Student: The target is a cell wall-associated NlpC family hydrolase from Streptosporangiaceae.

Target sequence: MARQKVKARKAVSVAKNQVGDPYRYGATGPGSFDCSGLVQYAWKKAGVKLPRVAASQFARIRNKVSWRNLQPGDLMFFRGLGHVGMYVGKGKMVHSPRTGERVRIDKLGGWRRASFVGAVRPGM

Starting nanobody, numbered sequentially like the target: QVQLVESGGGLVRTGGSLRLSCAASGSTNPILFAKWYRQAPGLQREWIATIFKDLPNVYASSVEGRFTGSRENEETVYLYLNNLEPEDTAVYYCEVEFDKSEESYWGQGTQVTVSS

The predicted pose of the binder on its target:
């Protein structure tokens, strides 16, 4: 439990350091990422191996988390598991959004809450 | 050797129903999830549903409320298509990942044709 929080803080820090890196389909870093590649890279640097694709990440990480119980480092899934980001606290997530965009931090309001599918907590 | 076969497509009138099947053979591991896609001529392939072993299913907004997935057993997943409309005409594919492997497997597809 305390060990998981240390790993989650590391994963958040790594993911935030990628802000500004371009989205690239199939990329797992460094320097460019697709959505699931970014979170995979960040958690790998924290010592936790994640599955490669978003649907597999959601299916295989057993500790499911509700919107209400999100903690920094949790993976959030959207749009039918077509998108994944990492919660960083204070109603924000870091993610690599889509082709033509770059890794960024976004607020979790509006359409993101409406398209939210679920969340998981790695490192347990 | 793992093989996937989609079946259950056919010709149906507007408002009709079909049941699609995605059946795996050659694996001893259960299906962890099956993703359903469709592709109409000249269009890009569209994700429409994901059917999980032990999680709630997820649907694209274009089909939610009309299409329902279920797991028949460890090797077979169904997709029930209700209230079909001409724009649902497409080849339907499933992509499967098994419990103890991250490899994806695809079938050859099954044609659904919805007539006015």
């Amino acid at each position: 439990m305390a060990r998981q929080k240390v790993k989650a803080r590391k994963a958040v820090s790594v993911a935030k350091n990628q802000v500004g890196d371009p989205y690239r389909y199939g990329a797992t870093g460094p320097g460019s990422f697709d959505c699931s590649g970014l979170v995979q890279y960040a958690w790998k640097k924290a010592g936790v191996k994640l599955p490669r694709v978003a649907a597999s990440q959601f299916a295989r990480i057993r500790n499911k988390v509700s919107w209400r119980n999100l903690q920094p480092g949790d993976l959030m899934f959207f749009r039918g598991l077509g998108h994944v980001g990492m919660y960083v606290g204070k109603g924000k997530m870091v993610h690599s959004p889509r082709t033509g965009e770059r890794v960024r931090i976004d607020k979790l309001g509006g359409w993101r809450r409406a398209s939210f599918v679920g969340a998981v907590r790695p490192g347990m | 050797q793992v093989q996937l076969v989609e079946s259950g497509g056919g010709l149906v009138r507007t408002g009709g129903s079909l049941r699609l099947s995605c059946a795996a053979s050659g694996s001893t591991n259960p299906i962890l999830f099956a993703k359903w896609y469709r592709q109409a001529p000249g269009l890009q392939r569209e994700w429409i549903a994901t059917i999980f072993k032990d999680l709630p299913n997820v649907y694209a907004s274009s089909v939610e409320g009309r299409f329902t997935g279920s797991r028949e057993n460890e090797e077979t997943v169904y997709l029930y298509l209700n209230n079909l409309e001409p724009e649902d005409t497409a080849v339907y594919y499933c992509e499967v990942e098994f419990d103890k492997s991250e490899e994806s497997y695809w079938g050859q597809g099954t044609q659904v044709t919805v007539s006015s």

Tutor: All structures and binding outcomes here are predicted by a model, not measured.

Student: Would L55V, E97A and K100Y together be expected to mature affinity?

Tutor: No, predicted affinity erodes. In the parent sequence, CDR2's Leu55 rests against target Phe58 and Lys64, while CDR3's Glu97 hydrogen-bonds to target Ser56 and forms a salt bridge with Arg60. Alanine can make neither polar link, a possible reason the variant finds no reliable pose.

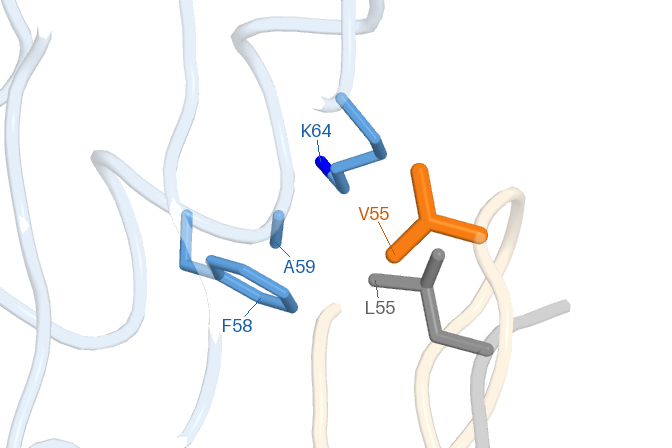
L55V beside target Phe58, Ala59 and Lys64, with the old side chain gray, the new one orange and target residues blue. The close-ups each come from a single predicted structure, whose polar contacts are dashed; some don't hold up in repeat predictions, and the text doesn't count them.

Student: What is the verdict on K35L, F98Y and D99G: help, hindrance or neither?

Tutor: A predicted hindrance. The parent's Phe98 and Asp99 make backbone hydrogen bonds to target Arg60, and its Lys35 grazes target Ala55. Glycine might loosen CDR3, but the variant's placement is too uncertain to tell.

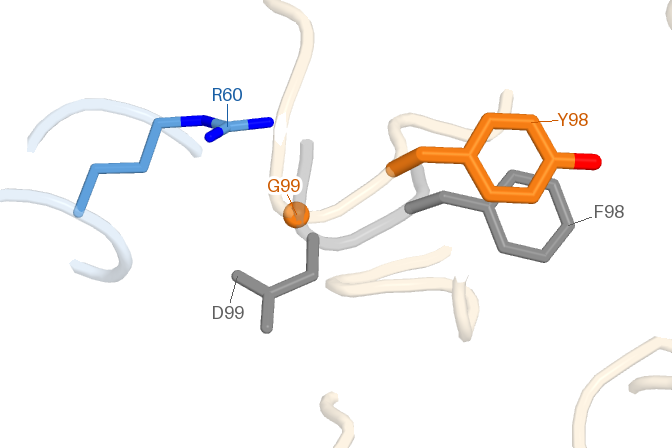
F98Y and D99G near target Arg60.

Student: Do F33I, F98W and D99F make a weaker binder?

Tutor: Yes, weaker by prediction, with no dependable pose. CDR1 loses the Phe33 ring that lies against target Ala55 and Ser56, and two bulkier side chains may disturb the loop holding target Arg60.

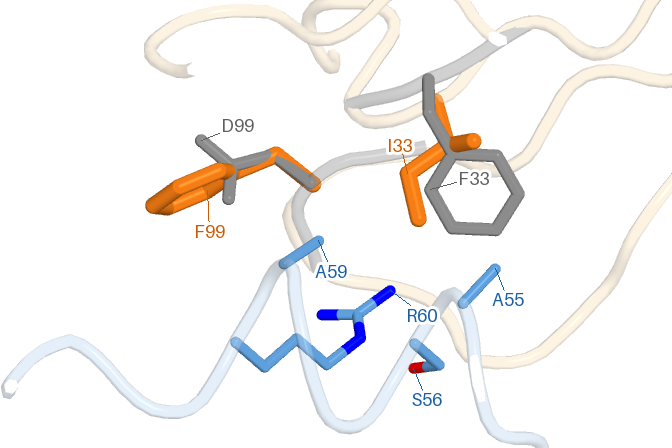
F33I and D99F overlaid on the parent's pose, with target Ala55, Ser56, Ala59 and Arg60.

Student: Would F33S, T50D, F98Y and E102D improve affinity?

Tutor: No, modelled affinity falls, and the pose is unresolved. Serine removes the binder's ring at 33. The parent's Glu102 touches target Pro51 and hydrogen-bonds to the Arg52 backbone, which a shorter aspartate may not reach.

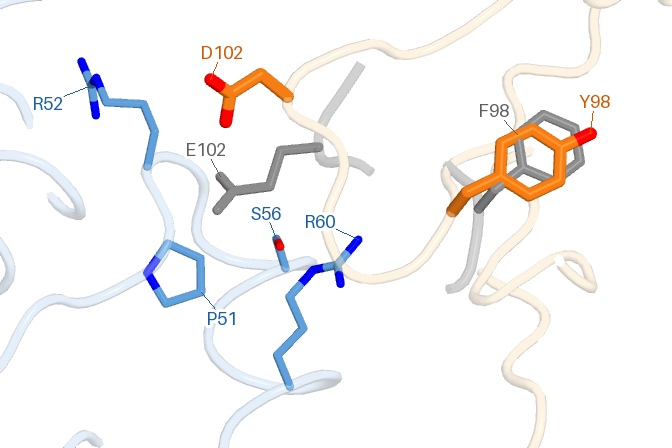
E102D and F98Y overlaid on the parent's pose, with target Pro51, Arg52, Ser56 and Arg60.

Student: Do F52W, D54F and V58T help or hinder?

Tutor: They are predicted to hinder. The parent's Phe52 nestles against target Phe58, Ala59 and Leu81, and its Val58 against Gly80 and Val117. Tryptophan may be too large and threonine too polar there, though no credible pose emerges to check.

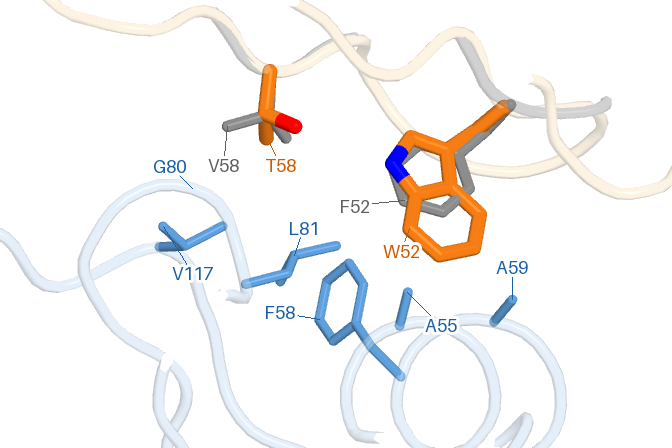
F52W and V58T overlaid on the parent's pose, with target Phe58, Ala59, Gly80, Leu81 and Val117.

Student: Is binding weaker with L32D, F52L, L55W and E97Y?

Tutor: Yes, the model expects so, and cannot place the variant. A charge replaces the binder's Leu32, which leans on target Ala59 and Arg60, and the Glu97 salt bridge goes too. No single mutation can be blamed.

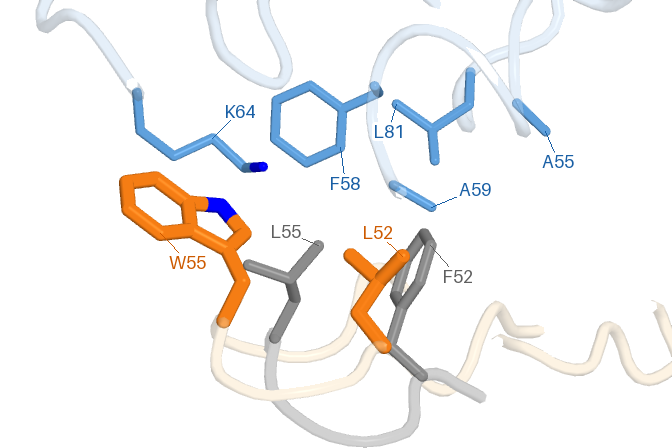
F52L and L55W near target Phe58, Ala59, Lys64 and Leu81.

Student: Would L55E, E97R and S101D count as affinity-maturing?

Tutor: No, computed affinity declines, without a trustworthy pose. The binder's new Arg97 could repel target Arg60, which the parent also holds through a Ser101 backbone hydrogen bond.

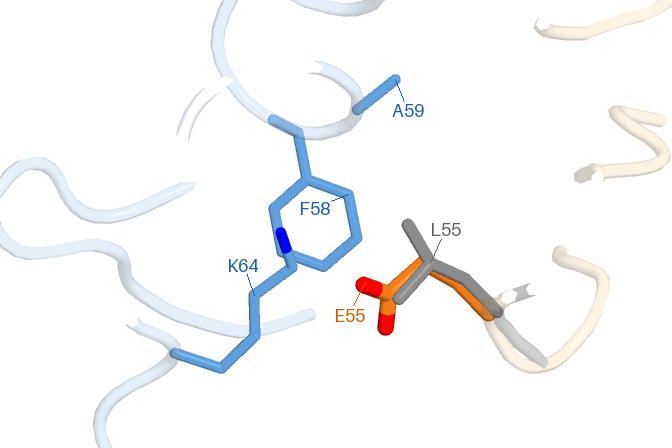
L55E overlaid on the parent's pose, with target Phe58, Ala59 and Lys64.

Student: And your verdict on K35S, L55G and E97S?

Tutor: A hindrance in the model, with the pose undetermined. Glycine leaves no side chain to meet target Phe58 and Lys64, and serine cannot balance Arg60's charge.

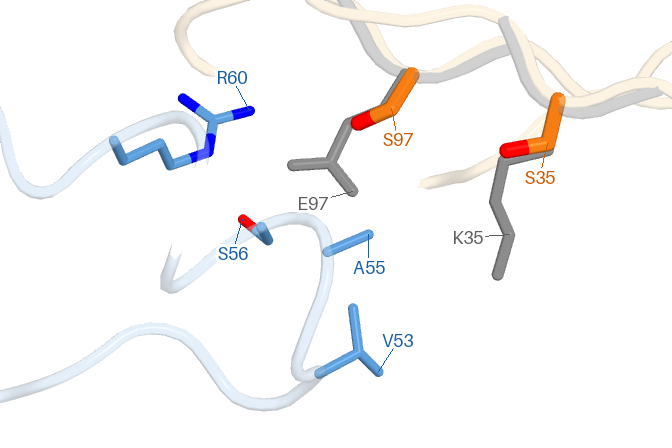
E97S and K35S overlaid on the parent's pose, with target Val53, Ala55, Ser56 and Arg60.

Student: Do P30S and V58I weaken binding?

Tutor: Not weaker; predicted to be far stronger, in fact. The binder's Ile58 keeps valine's contacts with target Gly80 and Val117 and adds Leu81, so its extra carbon plausibly fills a hydrophobic gap. Neither residue at 30 steadily touches the target, but losing proline could reshape CDR1. This becomes the parent sequence.

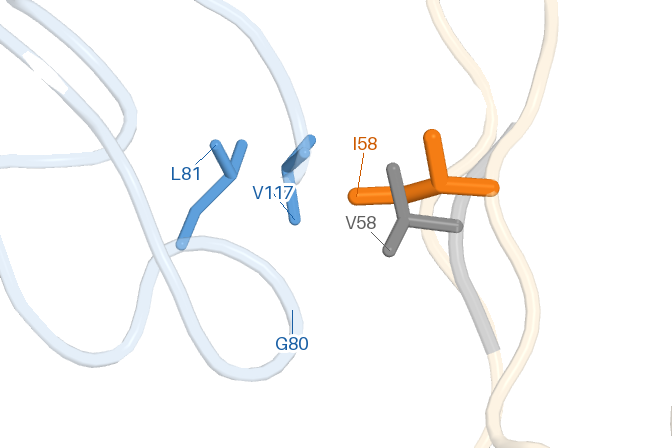
V58I beside target Gly80, Leu81 and Val117.

Student: Would S30P, I58V and K100Y mature affinity?

Tutor: No, predicted affinity erodes sharply and the pose becomes unreliable. This undoes the previous step, including the isoleucine that reaches target Leu81, and tyrosine at binder position 100 does not compensate.

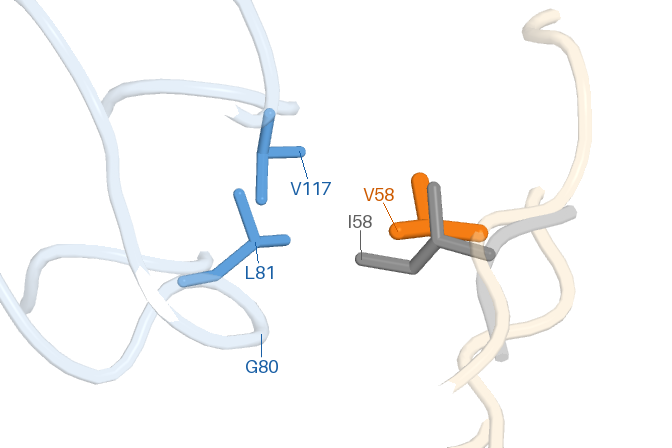
I58V beside target Gly80, Leu81 and Val117.

Student: Are E97D and S101G a help or a hindrance?

Tutor: A large predicted hindrance, leaving no convincing pose. Aspartate keeps the charge but may be too short to engage both target Ser56 and Arg60. Glycine could also slacken the backbone that bonds to Arg60.

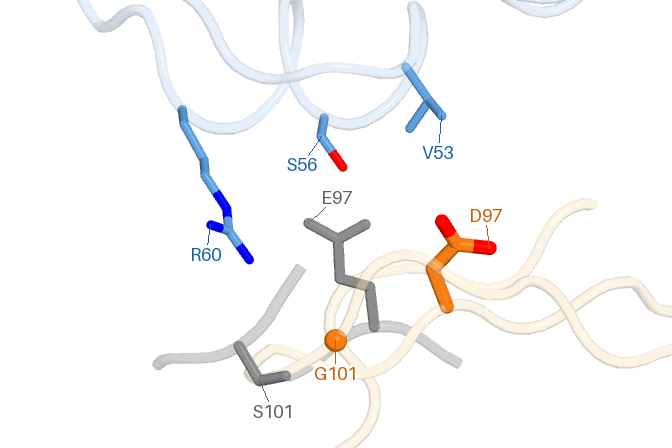
E97D and S101G near target Val53, Ser56 and Arg60.

Student: Is the binder weaker with F33Y, F52L, D54G and S104T?

Tutor: No, it is modelled as stronger, and becomes the parent sequence. Binder Tyr33 keeps target Ala55 but gives up Ser56 and Ala59, while Leu52 keeps Phe58 but gives up Ala59 and Leu81. The other two positions make no lasting contact, so the contacts do not explain the gain.

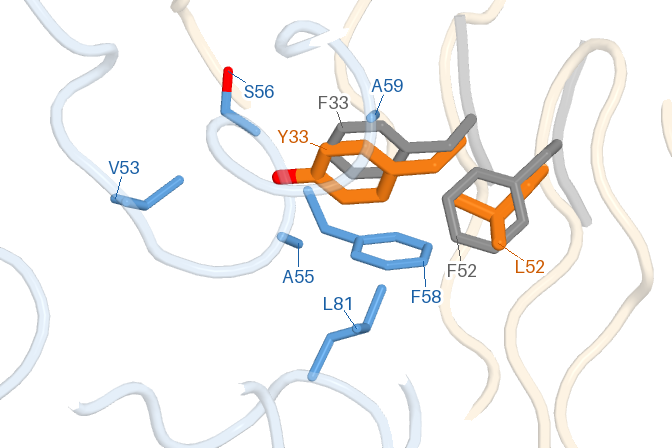
F33Y and F52L near target Ala55, Ser56, Phe58, Ala59 and Leu81.

Student: Would N29D, Y33F and G54D raise affinity?

Tutor: No, computed affinity drops. Binder Phe33 regains target Ser56, but Glu102 loses its bond to the target's Arg52 backbone, and neither aspartate finds a steady partner. Tyr33 or Gly54 may matter, though N29D clouds the comparison.

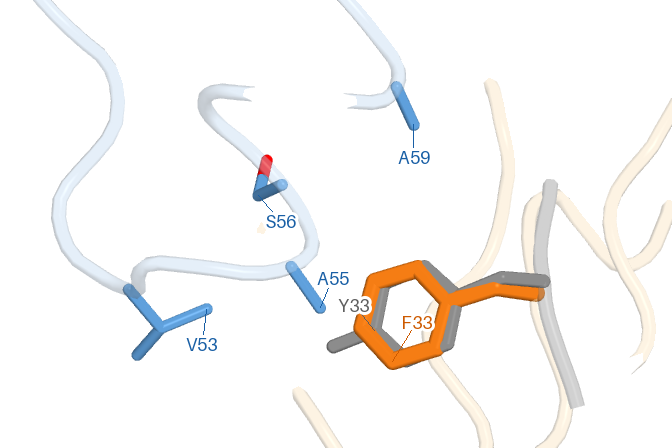
Y33F beside target Val53, Ala55, Ser56 and Ala59.

Student: What is the verdict on Y33W and L52F?

Tutor: A major hindrance, as predicted. Binder Trp33 adds a hydrogen bond to target Ser56, and Phe52 recovers Ala59 and Leu81. Yet binder Glu102 loses both target Pro51 and Arg52. Together, the larger rings may shift the binder at CDR3's expense.

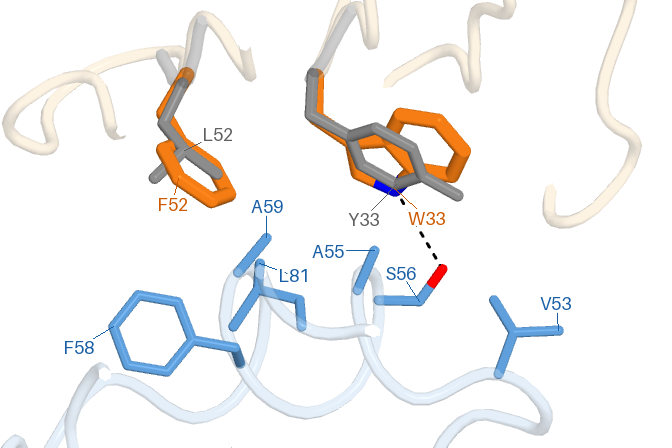
L52F and Y33W near target Ala55, Ser56, Phe58, Ala59 and Leu81.

Student: Do T50V, P56K and K100D make a weaker binder?

Tutor: No, a stronger one in the prediction. Binder Thr50 only brushes target Gly80 and Leu81, whereas the similarly sized, nonpolar valine settles against Gly80. Binder Lys35 also gains a hydrogen bond to that glycine's backbone. Lys56 and Asp100 have no steady contact but may still contribute. All three join the parent sequence.

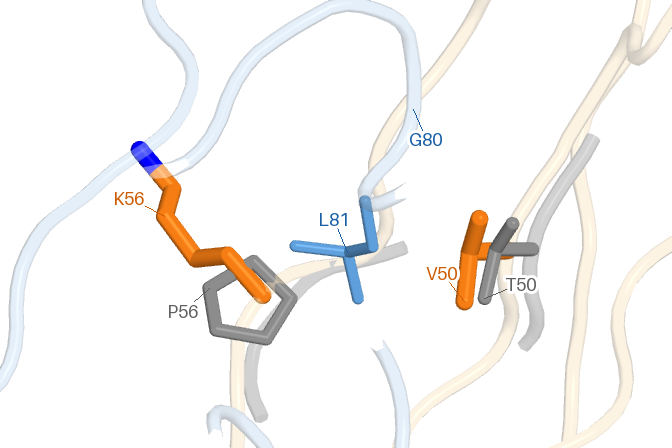
T50V and P56K with target Gly80 and Leu81.

Student: Would Y33W, L52F, F98Q and D99G mature affinity?

Tutor: No, expected affinity erodes greatly. The rings make the same gains as before, and binder Glu102 again loses its bond to target Arg52. Binder Val50 leaves target Gly80, and Gln98 loses the backbone bond to Arg60, although Gly99 keeps its own.

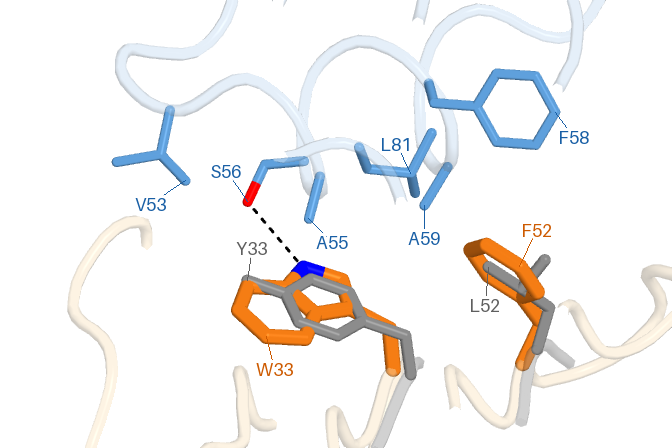
Y33W and L52F near target Ala55, Ser56, Phe58, Ala59 and Leu81.

Student: Do L32V and L55R help or hinder?

Tutor: They hinder badly in the model. The shorter binder Val32 keeps target Arg60 but loses Ala59. Binder Arg55 packs against target Phe58 and bonds to its backbone, but brings positive charge close to Lys64, which may outweigh that. The binder's Val50 also loses target Gly80, and its Asp99 loses Arg60.

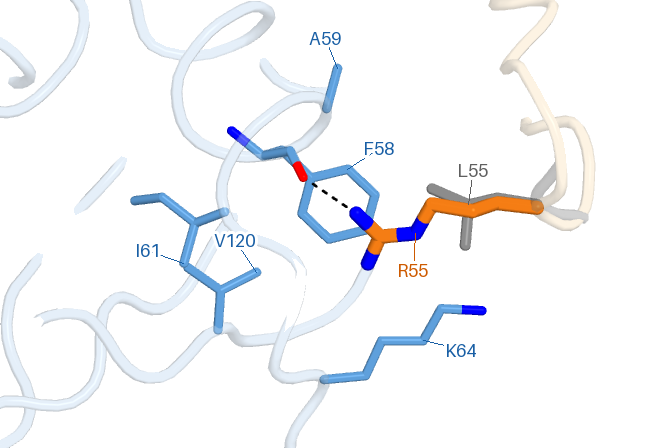
L55R near target Phe58, Ala59 and Lys64.

Student: Which design comes out best overall?

Tutor: The one from the step with T50V, P56K and K100D, which also carries P30S, F33Y, F52L, D54G, V58I and S104T. It has a confident pose and is predicted to bind far better than the start.

Final sequence: QVQLVESGGGLVRTGGSLRLSCAASGSTNSILYAKWYRQAPGLQREWIAVILKGLKNIYASSVEGRFTGSRENEETVYLYLNNLEPEDTAVYYCEVEFDDSEETYWGQGTQVTVSS

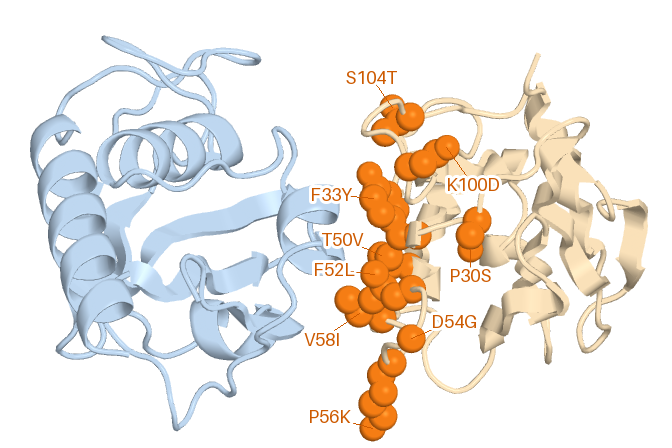
The final complex, with the target pale blue, the binder pale orange and side chains that differ from the start as orange spheres.

Student: So what does this target want from a binder?

Tutor: The predictions favor surrounding target Arg60 with the binder's Glu97, which also bonds to Ser56, and with backbone hydrogen bonds from binder positions 98, 99 and 101. Binder Glu102 extends that hold to target Pro51 and Arg52.

They also favor medium-sized aliphatic side chains on the binder: Leu32 on target Ala59 and Arg60, Val50 on Gly80, Leu52 on Phe58, Leu55 on Lys64, and Ile58 on Leu81 and Val117. Binder Tyr33 covers target Ala55, while Lys35 and the framework's Trp47 bond to the target backbone at Gly80 and Arg79, respectively.

They disfavor replacing binder Glu97, even with aspartate, pairing Trp33 with Phe52, and placing positive charge beside target Lys64. Since every step changes several residues, these preferences remain inferences.